Biochemist: An asparagine stands amid leucine, isoleucine, valine and proline at this site on our target, a bacterial carrier domain-containing protein. What does such a surface want from an antibody Fv?

The target is: MLTHDEVVTRLCELLTPFKKEGVILESNTQLVADLGLDSMQVMELLSTIEDEFDISVPLNIVPEVRTVHDLADRISKLVVPAS

The starting Fv is: VH: EVQLVESGGGLVQPGGSLRLSCAASGFSLKVGETNWVRQAPGKGLEWVGEIEKKGKSDTTHYAESVKGRFTISRDDSKNSLYLQMNSLKTEDTAVYYCARPVWQEDDSTGGWDSRFPWGQGTTVTVSS VL: DIVMTQTPLSLSVTPGQPASISCKSSQSVATPFGTALLNWVLQKPGQSPQRLIYEVSNRDSGVPDRFSGSGSGTDFTLKISRVEAEDVGVYYCMQTLEGYTFGQGTKLEIK

Predicted structure:
């Protein structure tokens, strides 16, 4: 099982293409406020996450997730053997 | 702005084939499930099938009434969904819709807006 | 498969009176995070379906507040506090957890 910290590390790697000059990627980085992601970019990130972690992400978590920490928490709970 | 548009309906004989298209705009079909739903004349809504990305591959599921005859596929480069219908029967006569949930950033509030686009439908008539 | 059972299948309501529609699922419709993906859909005569309520009780934008949804577990209810002529149509409960399965529909008419 992946830990929350392992997920955060991997998410920061996946977020590098969205990084703007001067932005530090860390657990409390905000996806919209700090990185400026729009709806399409958030969906692209989720698609990449589904690829990376071999999971299916319920889309209704989108409004609940503001930071890398929030997203990592949701992902770590979804990373289980496929049923 | 968030929109689904079905096309490809028409008149076909029993045993024939037809391919429906569903074009999405304002959002990506890559994430989440997208569904075909049909409605026979004077009847209720009936689920036909879905396609969903699951990990690195797509997973499809079908209603028992169409299993083995219908195939759903998605072309991400065209942001489009397809329904290939084979061995058509008169009971497949219906209006076919594509539909799915969409979450979209609401610029005016700074929150997220939940949308559920349905297309206007495309009519398939299976008749000899 | 998740089976959705809707009652009643037909309602005839005097304008201004309340209406209530029940929906029962054969199993849980909740995500791993506990949110039930139970929706209410209205199809007005001659139109495509439109969602009214998502996640049990949230109204879609533009839906009048006389519509309310409630429920937990496998039992869900749509209420219209005061029915208006524009509310005529067929109401479906719909789960979106695994595929989309619909109730049989409830036809609402004004008498």
């Amino acid at each position: 099982m992946l830990t929350h910290d392992e997920v955060v590390t991997r998410l920061c790697e996946l977020l590098t293409p969205f990084k703007k000059e001067g932005v530090i990627l860390e657990s409390n980085t905000q996806l919209v406020a700090d990185l400026g992601l729009d709806s399409m970019q958030v969906m692209e990130l989720l698609s990449t996450i589904e690829d990376e972690f071999d999971i299916s992400v319920p889309l209704n978590i989108v409004p609940e997730v503001r930071t890398v920490h929030d997203l990592a928490d949701r992902i770590s709970k979804l990373v289980v053997p496929a049923s | 702005e968030v929109q689904l548009v079905e096309s490809g309906g028409g008149l076909v004989q029993p045993g024939g084939s037809l391919r429906l298209s569903c074009a999405a705009s304002g959002f990506s079909l890559k994430v989440g499930e997208t569904n075909w739903v049909r409605q026979a004349p004077g009847k209720g809504l009936e689920w036909v099938g879905e396609i969903e990305k699951k990990g690195k591959s797509d997973t499809t599921h079908y209603a028992e009434s169409v299993k083995g005859r219908f195939t759903i596929s998605r072309d991400d480069s065209k942001n489009s969904l397809y329904l290939q219908m084979n061995s058509l029967k008169t009971e497949d006569t219906a209006v076919y819709y594509c539909a799915r949930p969409v979450w979209q950033e609401d610029d005016s509030t700074g929150g997220w807006d939940s949308r559920f686009p349905w297309g206007q439908g495309t009519t398939v008539t299976v008749s000899s | 498969d998740i089976v959705m059972t809707q009652t009643p299948l037909s309602l005839s309501v005097t304008p201004g009176q309340p209406a209530s529609i029940s929906c029962k699922s054969s199993q849980s419709v909740a995500t791993p995070f506990g949110t039930a993906l139970l929706n209410w859909v209205l199809q007005k005569p001659g139109q495509s379906p439109q969602r009214l309520i998502y996640e049990v009780s949230n109204r879609d934008s533009g839906v009048p507040d006389r519509f309310s949804g409630s429920g937990s577990g496998t039992d869900f209810t749509l209420k219209i506090s005061r029915v208006e002529a524009e509310d005529v149509g067929v109401y479906y409960c719909m789960q979106t957890l695994e595929g989309y399965t619909f109730g049989q529909g409830t036809k609402l008419e004004i008498k």

Structural biologist: Every structure and change in binding here is computed, not measured. Numbering is sequential along each chain. HC and LC mark the antibody's heavy and light chains; unprefixed residues are the target's. Each trial edits the baseline, the best design so far.

Biochemist: LC T31, in CDR-L1, only grazes N60. Should LC T31D go into the affinity-maturation round?

Structural biologist: Yes; predicted binding improves, and it joins the baseline. The aspartate hydrogen-bonds to N60, whose amide plausibly suits a carboxylate partner.

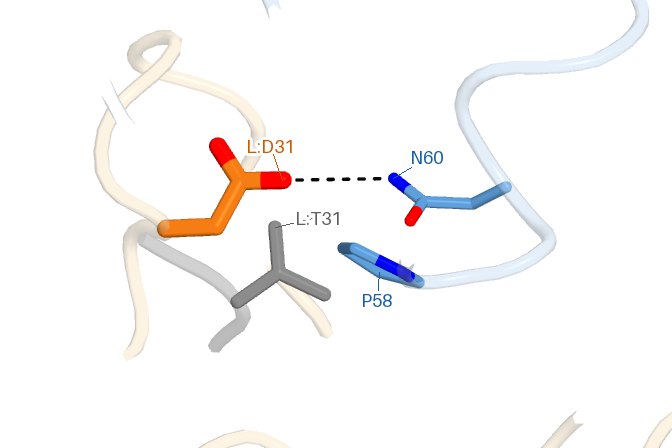
LC T31D beside P58 and N60, with the old side chain gray, the new one orange and target residues blue. Dashes in these pictures mark polar contacts in a single prediction; some don't hold up in repeat predictions, and the text doesn't count them.

Biochemist: HC G32, in CDR-H1, brushes L59, and LC D31 bonds to N60. How do you rate HC G32Y with LC D31L?

Structural biologist: Very harmful, by prediction. No reliable bound arrangement emerges. Tyrosine may crowd L59, and leucine's side chain cannot hydrogen-bond, but their effects cannot be separated.

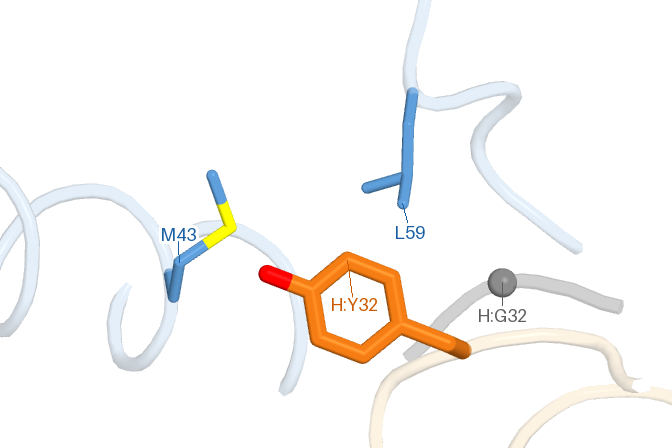
HC G32Y, overlaid on the earlier pose, near M43 and L59.

Biochemist: HC V31 rests against S47 and L59. Up, down or flat for HC V31Q?

Structural biologist: Predicted binding goes sharply down. Glutamine meets M43 instead, while HC K53 loses its bond to the S47 backbone and its D51 salt bridge. A compact hydrophobe apparently seats this region better.

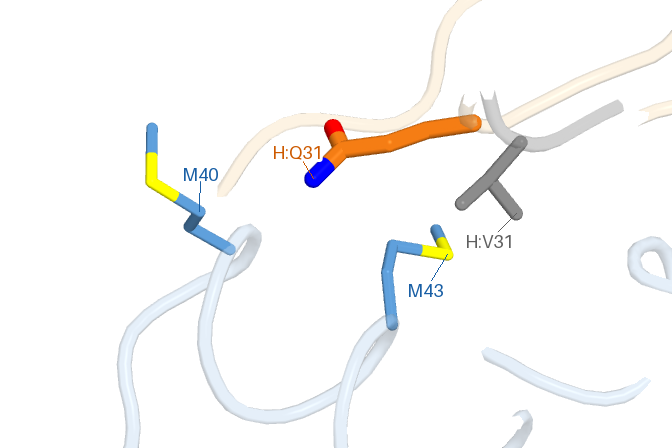
HC V31Q near M40 and M43, with the old binder overlaid on the new pose.

Biochemist: Back to LC D31, the partner of N60. Does LC D31K raise binding?

Structural biologist: It doesn't; computed binding falls steeply, with no trustworthy pose. Lysine is long, positive and unable to accept a hydrogen bond, any of which might matter.

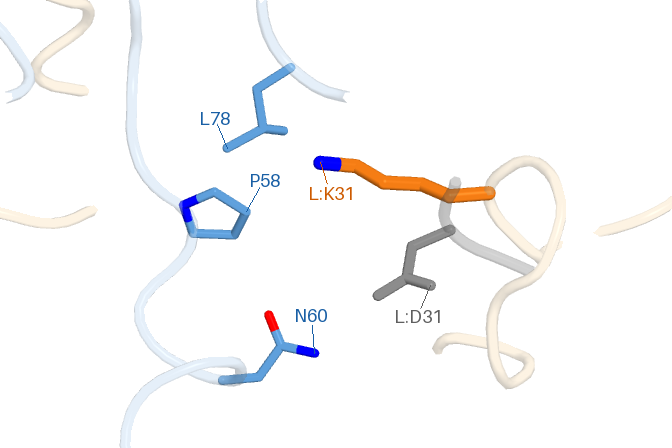
LC D31K, overlaid on the earlier pose, near P58, N60 and L78.

Biochemist: HC G32 skims L59, and HC K56, in CDR-H2, leans on D51. Good or bad: HC G32A with HC K56N?

Structural biologist: Bad, as modelled. Alanine presses against L59, while asparagine scarcely reaches D51 and D54. Removing a positive charge near those acids could be the cost, as could replacing the glycine.

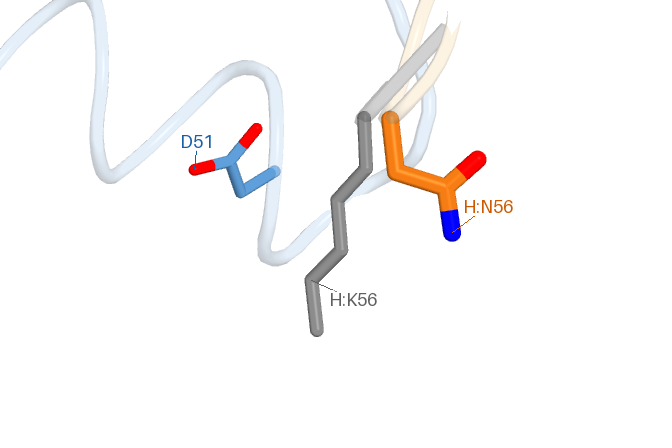
HC K56N beside D51.

Biochemist: HC W112, in CDR-H3, covers S39, V42, V62 and P63. Should HC W112S go forward?

Structural biologist: No; it is predicted to undermine binding. Serine only grazes P63, and HC W103 leaves L59 and N60 for S39, V42 and M43. This largely nonpolar patch seems to need a broad side chain.

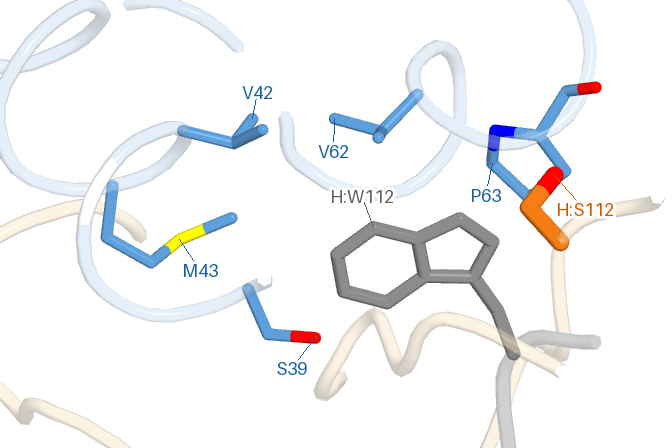
HC W112S with S39, V42, M43, V62 and P63.

Biochemist: HC E105, in the same loop, hardly contacts D38 and S39. Rate HC E105L.

Structural biologist: Strongly beneficial in the prediction, so it enters the baseline. Leucine nestles against V32 and D38, and its backbone hydrogen-bonds to S39. It probably helps by covering nonpolar surface and removing a negative charge beside D38.

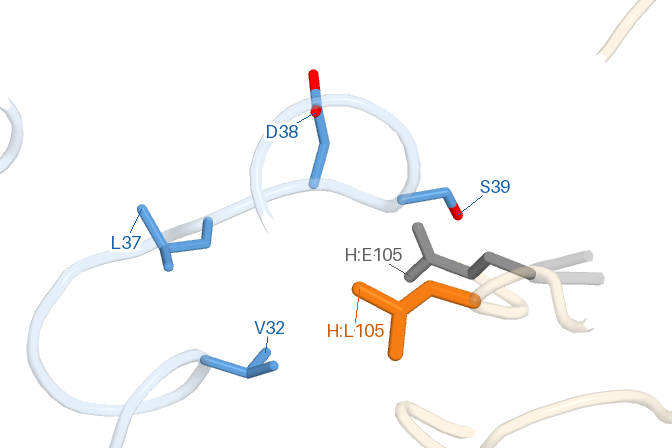
HC E105L with V32, L37, D38 and S39.

Biochemist: HC S28, in CDR-H1, has no lasting target contact. Which way does HC S28L move binding?

Structural biologist: Far down, as computed. Leucine reaches M40, but HC K30 loses its salt bridge to E44, and HC V31 leaves L46 and S47. The new contact seems to pull the loop away from better ones.

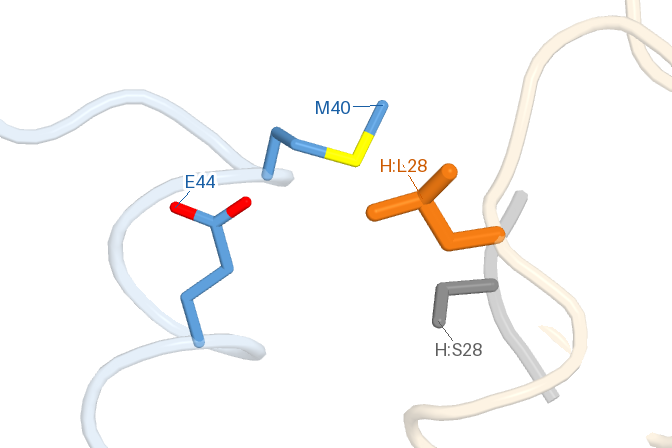
HC S28L near M40 and E44.

Biochemist: LC F33, in CDR-L1, lies against I61, R74, K77 and L78. Does LC F33Y raise binding?

Structural biologist: It doesn't; predicted binding is flat, so phenylalanine stays. Tyrosine bonds to the R74 backbone but gives up L78, apparently an even trade.

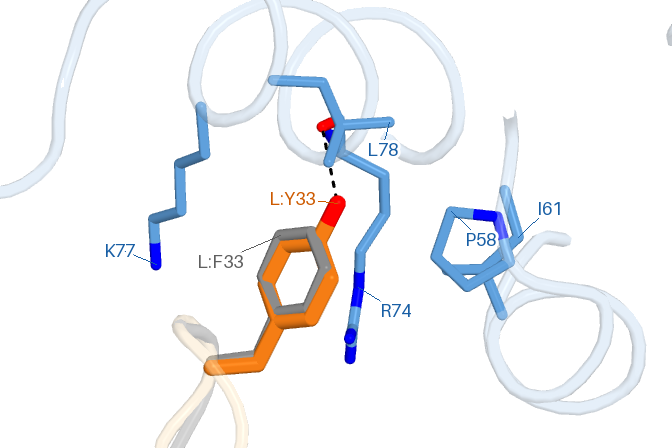
LC F33Y with P58, I61, R74, K77 and L78.

Biochemist: HC E52, in CDR-H2, contacts S56, and HC P101, in CDR-H3, contacts L59. Is HC E52R with HC P101E good or bad?

Structural biologist: Good, by prediction; both join the baseline. Arginine only brushes S56, and glutamate skims L59 and N60. Elsewhere, HC V31 and HC W112 gain M43, while HC W103 gains N60 but loses its bond to the L59 backbone. The benefit may be indirect; the contacts don't clearly explain it, and neither edit earns sole credit.

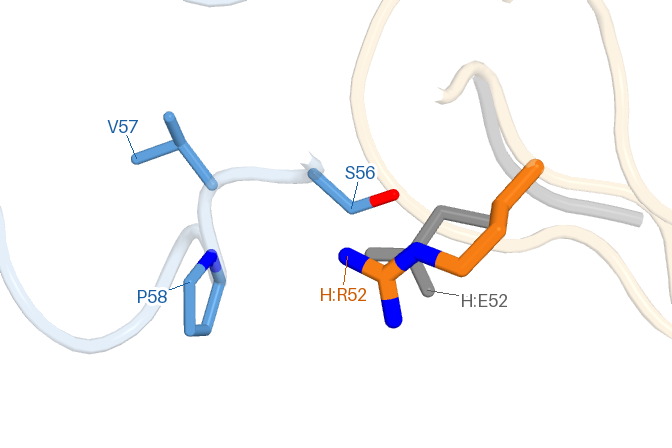
HC E52R near S56, V57 and P58.

Biochemist: HC S28 now lightly touches M40. Should HC S28T go into maturation?

Structural biologist: Optional; modelled binding is about the same, and serine stays. Threonine settles against M40, perhaps small enough to avoid the disruption seen with leucine.

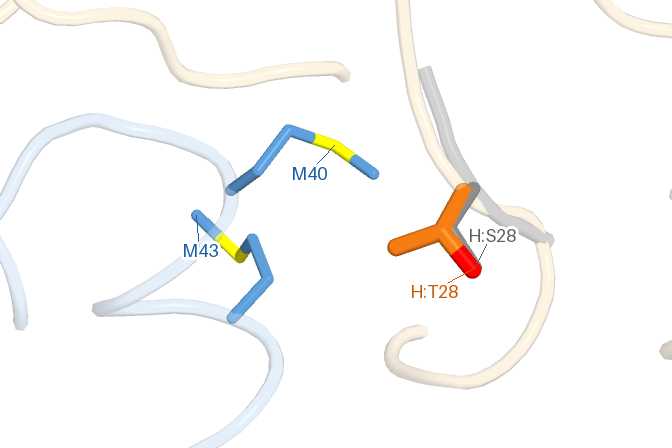
HC S28T near M40 and M43.

Biochemist: HC K54, in CDR-H2, rests on I55. Your rating for HC K54F?

Structural biologist: Neutral, the prediction suggests, so the baseline holds. The ring spans D54, I55 and S56, but covering this partly polar loop may offer little.

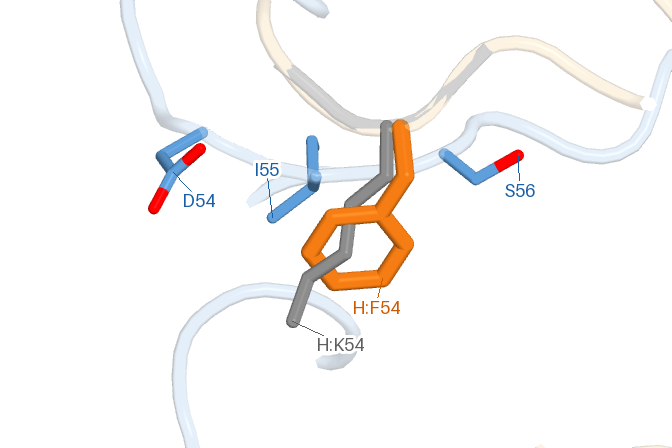
HC K54F with D54, I55 and S56.

Biochemist: HC G32 still just reaches L59. Up, down or flat for HC G32W?

Structural biologist: Down, as modelled. Tryptophan spreads across S56, V57, P58 and L59, but HC K53 loses its bond to the S47 backbone and a salt bridge to E50. The bulk probably costs more than its packing returns.

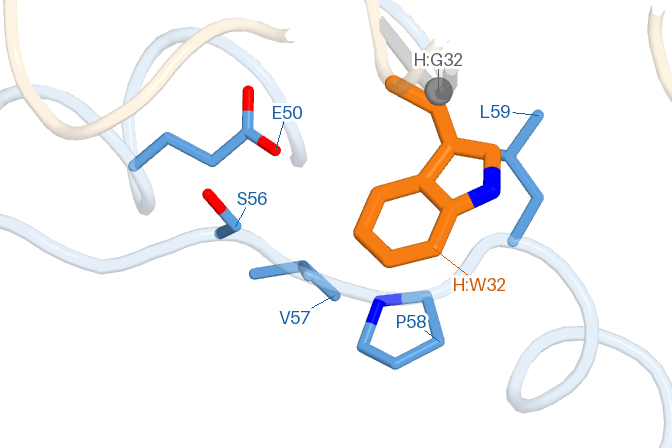
HC G32W with E50, S56, V57, P58 and L59.

Biochemist: HC G111, in CDR-H3, makes no consistent target contact. Does HC G111V increase binding?

Structural biologist: It doesn't; computed binding is level, and glycine stays. Valine finds no stable partner either. HC L105 gains packing against S39 while LC D31 loses its N60 bond, so that bond may be dispensable in this setting.

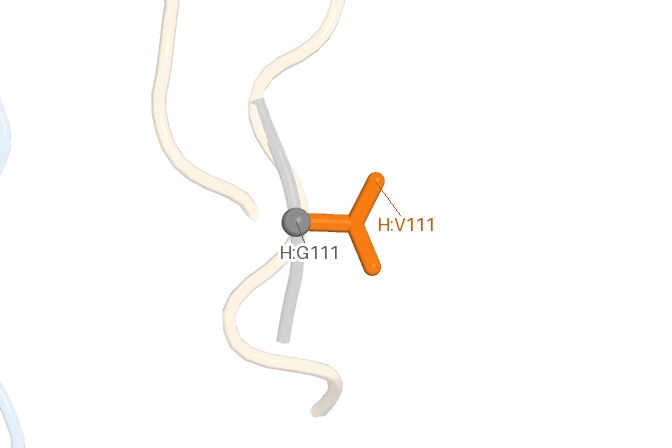
HC G111V, with no target residue close enough to draw.

Biochemist: HC K56 lies against D51. Good or bad for binding: HC K56A?

Structural biologist: Neither, by prediction, so lysine remains. Alanine nearly loses touch with D51, suggesting the charge matters little. That casts suspicion on HC G32A in the earlier pair, although both the substitution and the baseline differ.

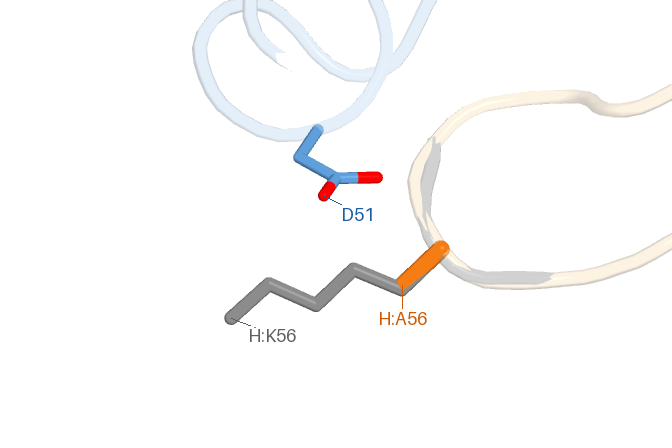
HC K56A beside D51.

Biochemist: HC K54 contacts I55, and HC W112 covers S39, V42, M43, V62 and P63. Should HC K54M with HC W112L go forward?

Structural biologist: No; predicted binding is far weaker. Methionine meets I55 and S56, leucine keeps only V62 and P63, and LC E55 loses a hydrogen bond to N60. Earlier trials make the missing tryptophan the likelier cause, but this one doesn't isolate it.

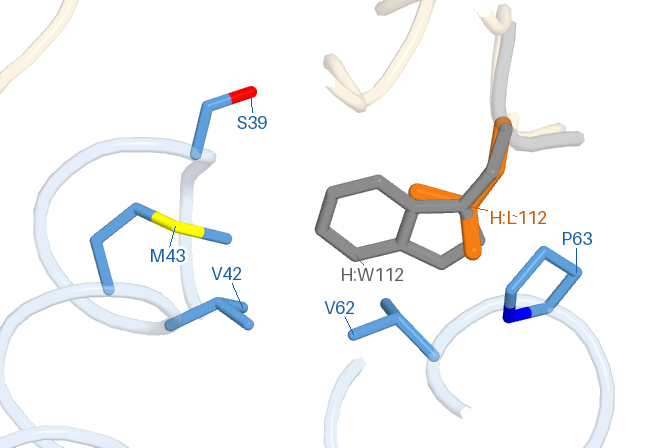
HC W112L with S39, V42, M43, V62 and P63.

Biochemist: Which design is best overall?

Structural biologist: The one carrying LC T31D, HC E105L, HC E52R and HC P101E. It is predicted to bind far better than the start, with a confidently modelled interface.

Its sequence is: VH: EVQLVESGGGLVQPGGSLRLSCAASGFSLKVGETNWVRQAPGKGLEWVGEIRKKGKSDTTHYAESVKGRFTISRDDSKNSLYLQMNSLKTEDTAVYYCAREVWQLDDSTGGWDSRFPWGQGTTVTVSS VL: DIVMTQTPLSLSVTPGQPASISCKSSQSVADPFGTALLNWVLQKPGQSPQRLIYEVSNRDSGVPDRFSGSGSGTDFTLKISRVEAEDVGVYYCMQTLEGYTFGQGTKLEIK

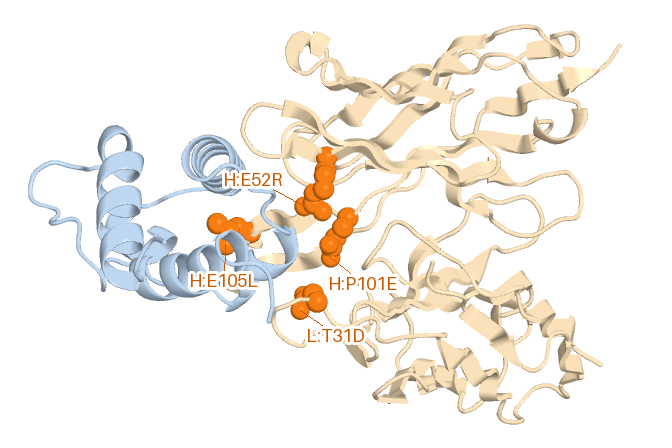
The whole final complex, with the target pale blue, the binder pale orange and side chains that differ from the start as orange spheres.

Biochemist: So what does this target want?

Structural biologist: The predictions favor hydrophobes sized to their patches: broad HC W112 over V42, M43, V62 and P63, compact HC V31 by S47 and L59, and leucine instead of an acid at HC 105, by V32 and D38. HC W103, never varied, covers L59, N60, V62 and P63, and either phenylalanine or tyrosine at LC 33 suits I61, R74 and K77.

They also favor keeping the polar partners in place: LC D31 and LC E55 at N60, HC K30 at E44, HC K53 at S47, E50 and D51, and the HC G55 backbone paired with that of I55. HC R52 and HC E101 are supported only as a pair, while HC 54, HC 56 and HC 111 tolerate the single edits tried.

They disfavor shrinking HC W112, lysine at LC 31, glutamine at HC 31, leucine at HC 28 and bulk at HC 32. Here, extra packing tends to be a poor trade when it displaces the salt bridges to the target's acidic helix.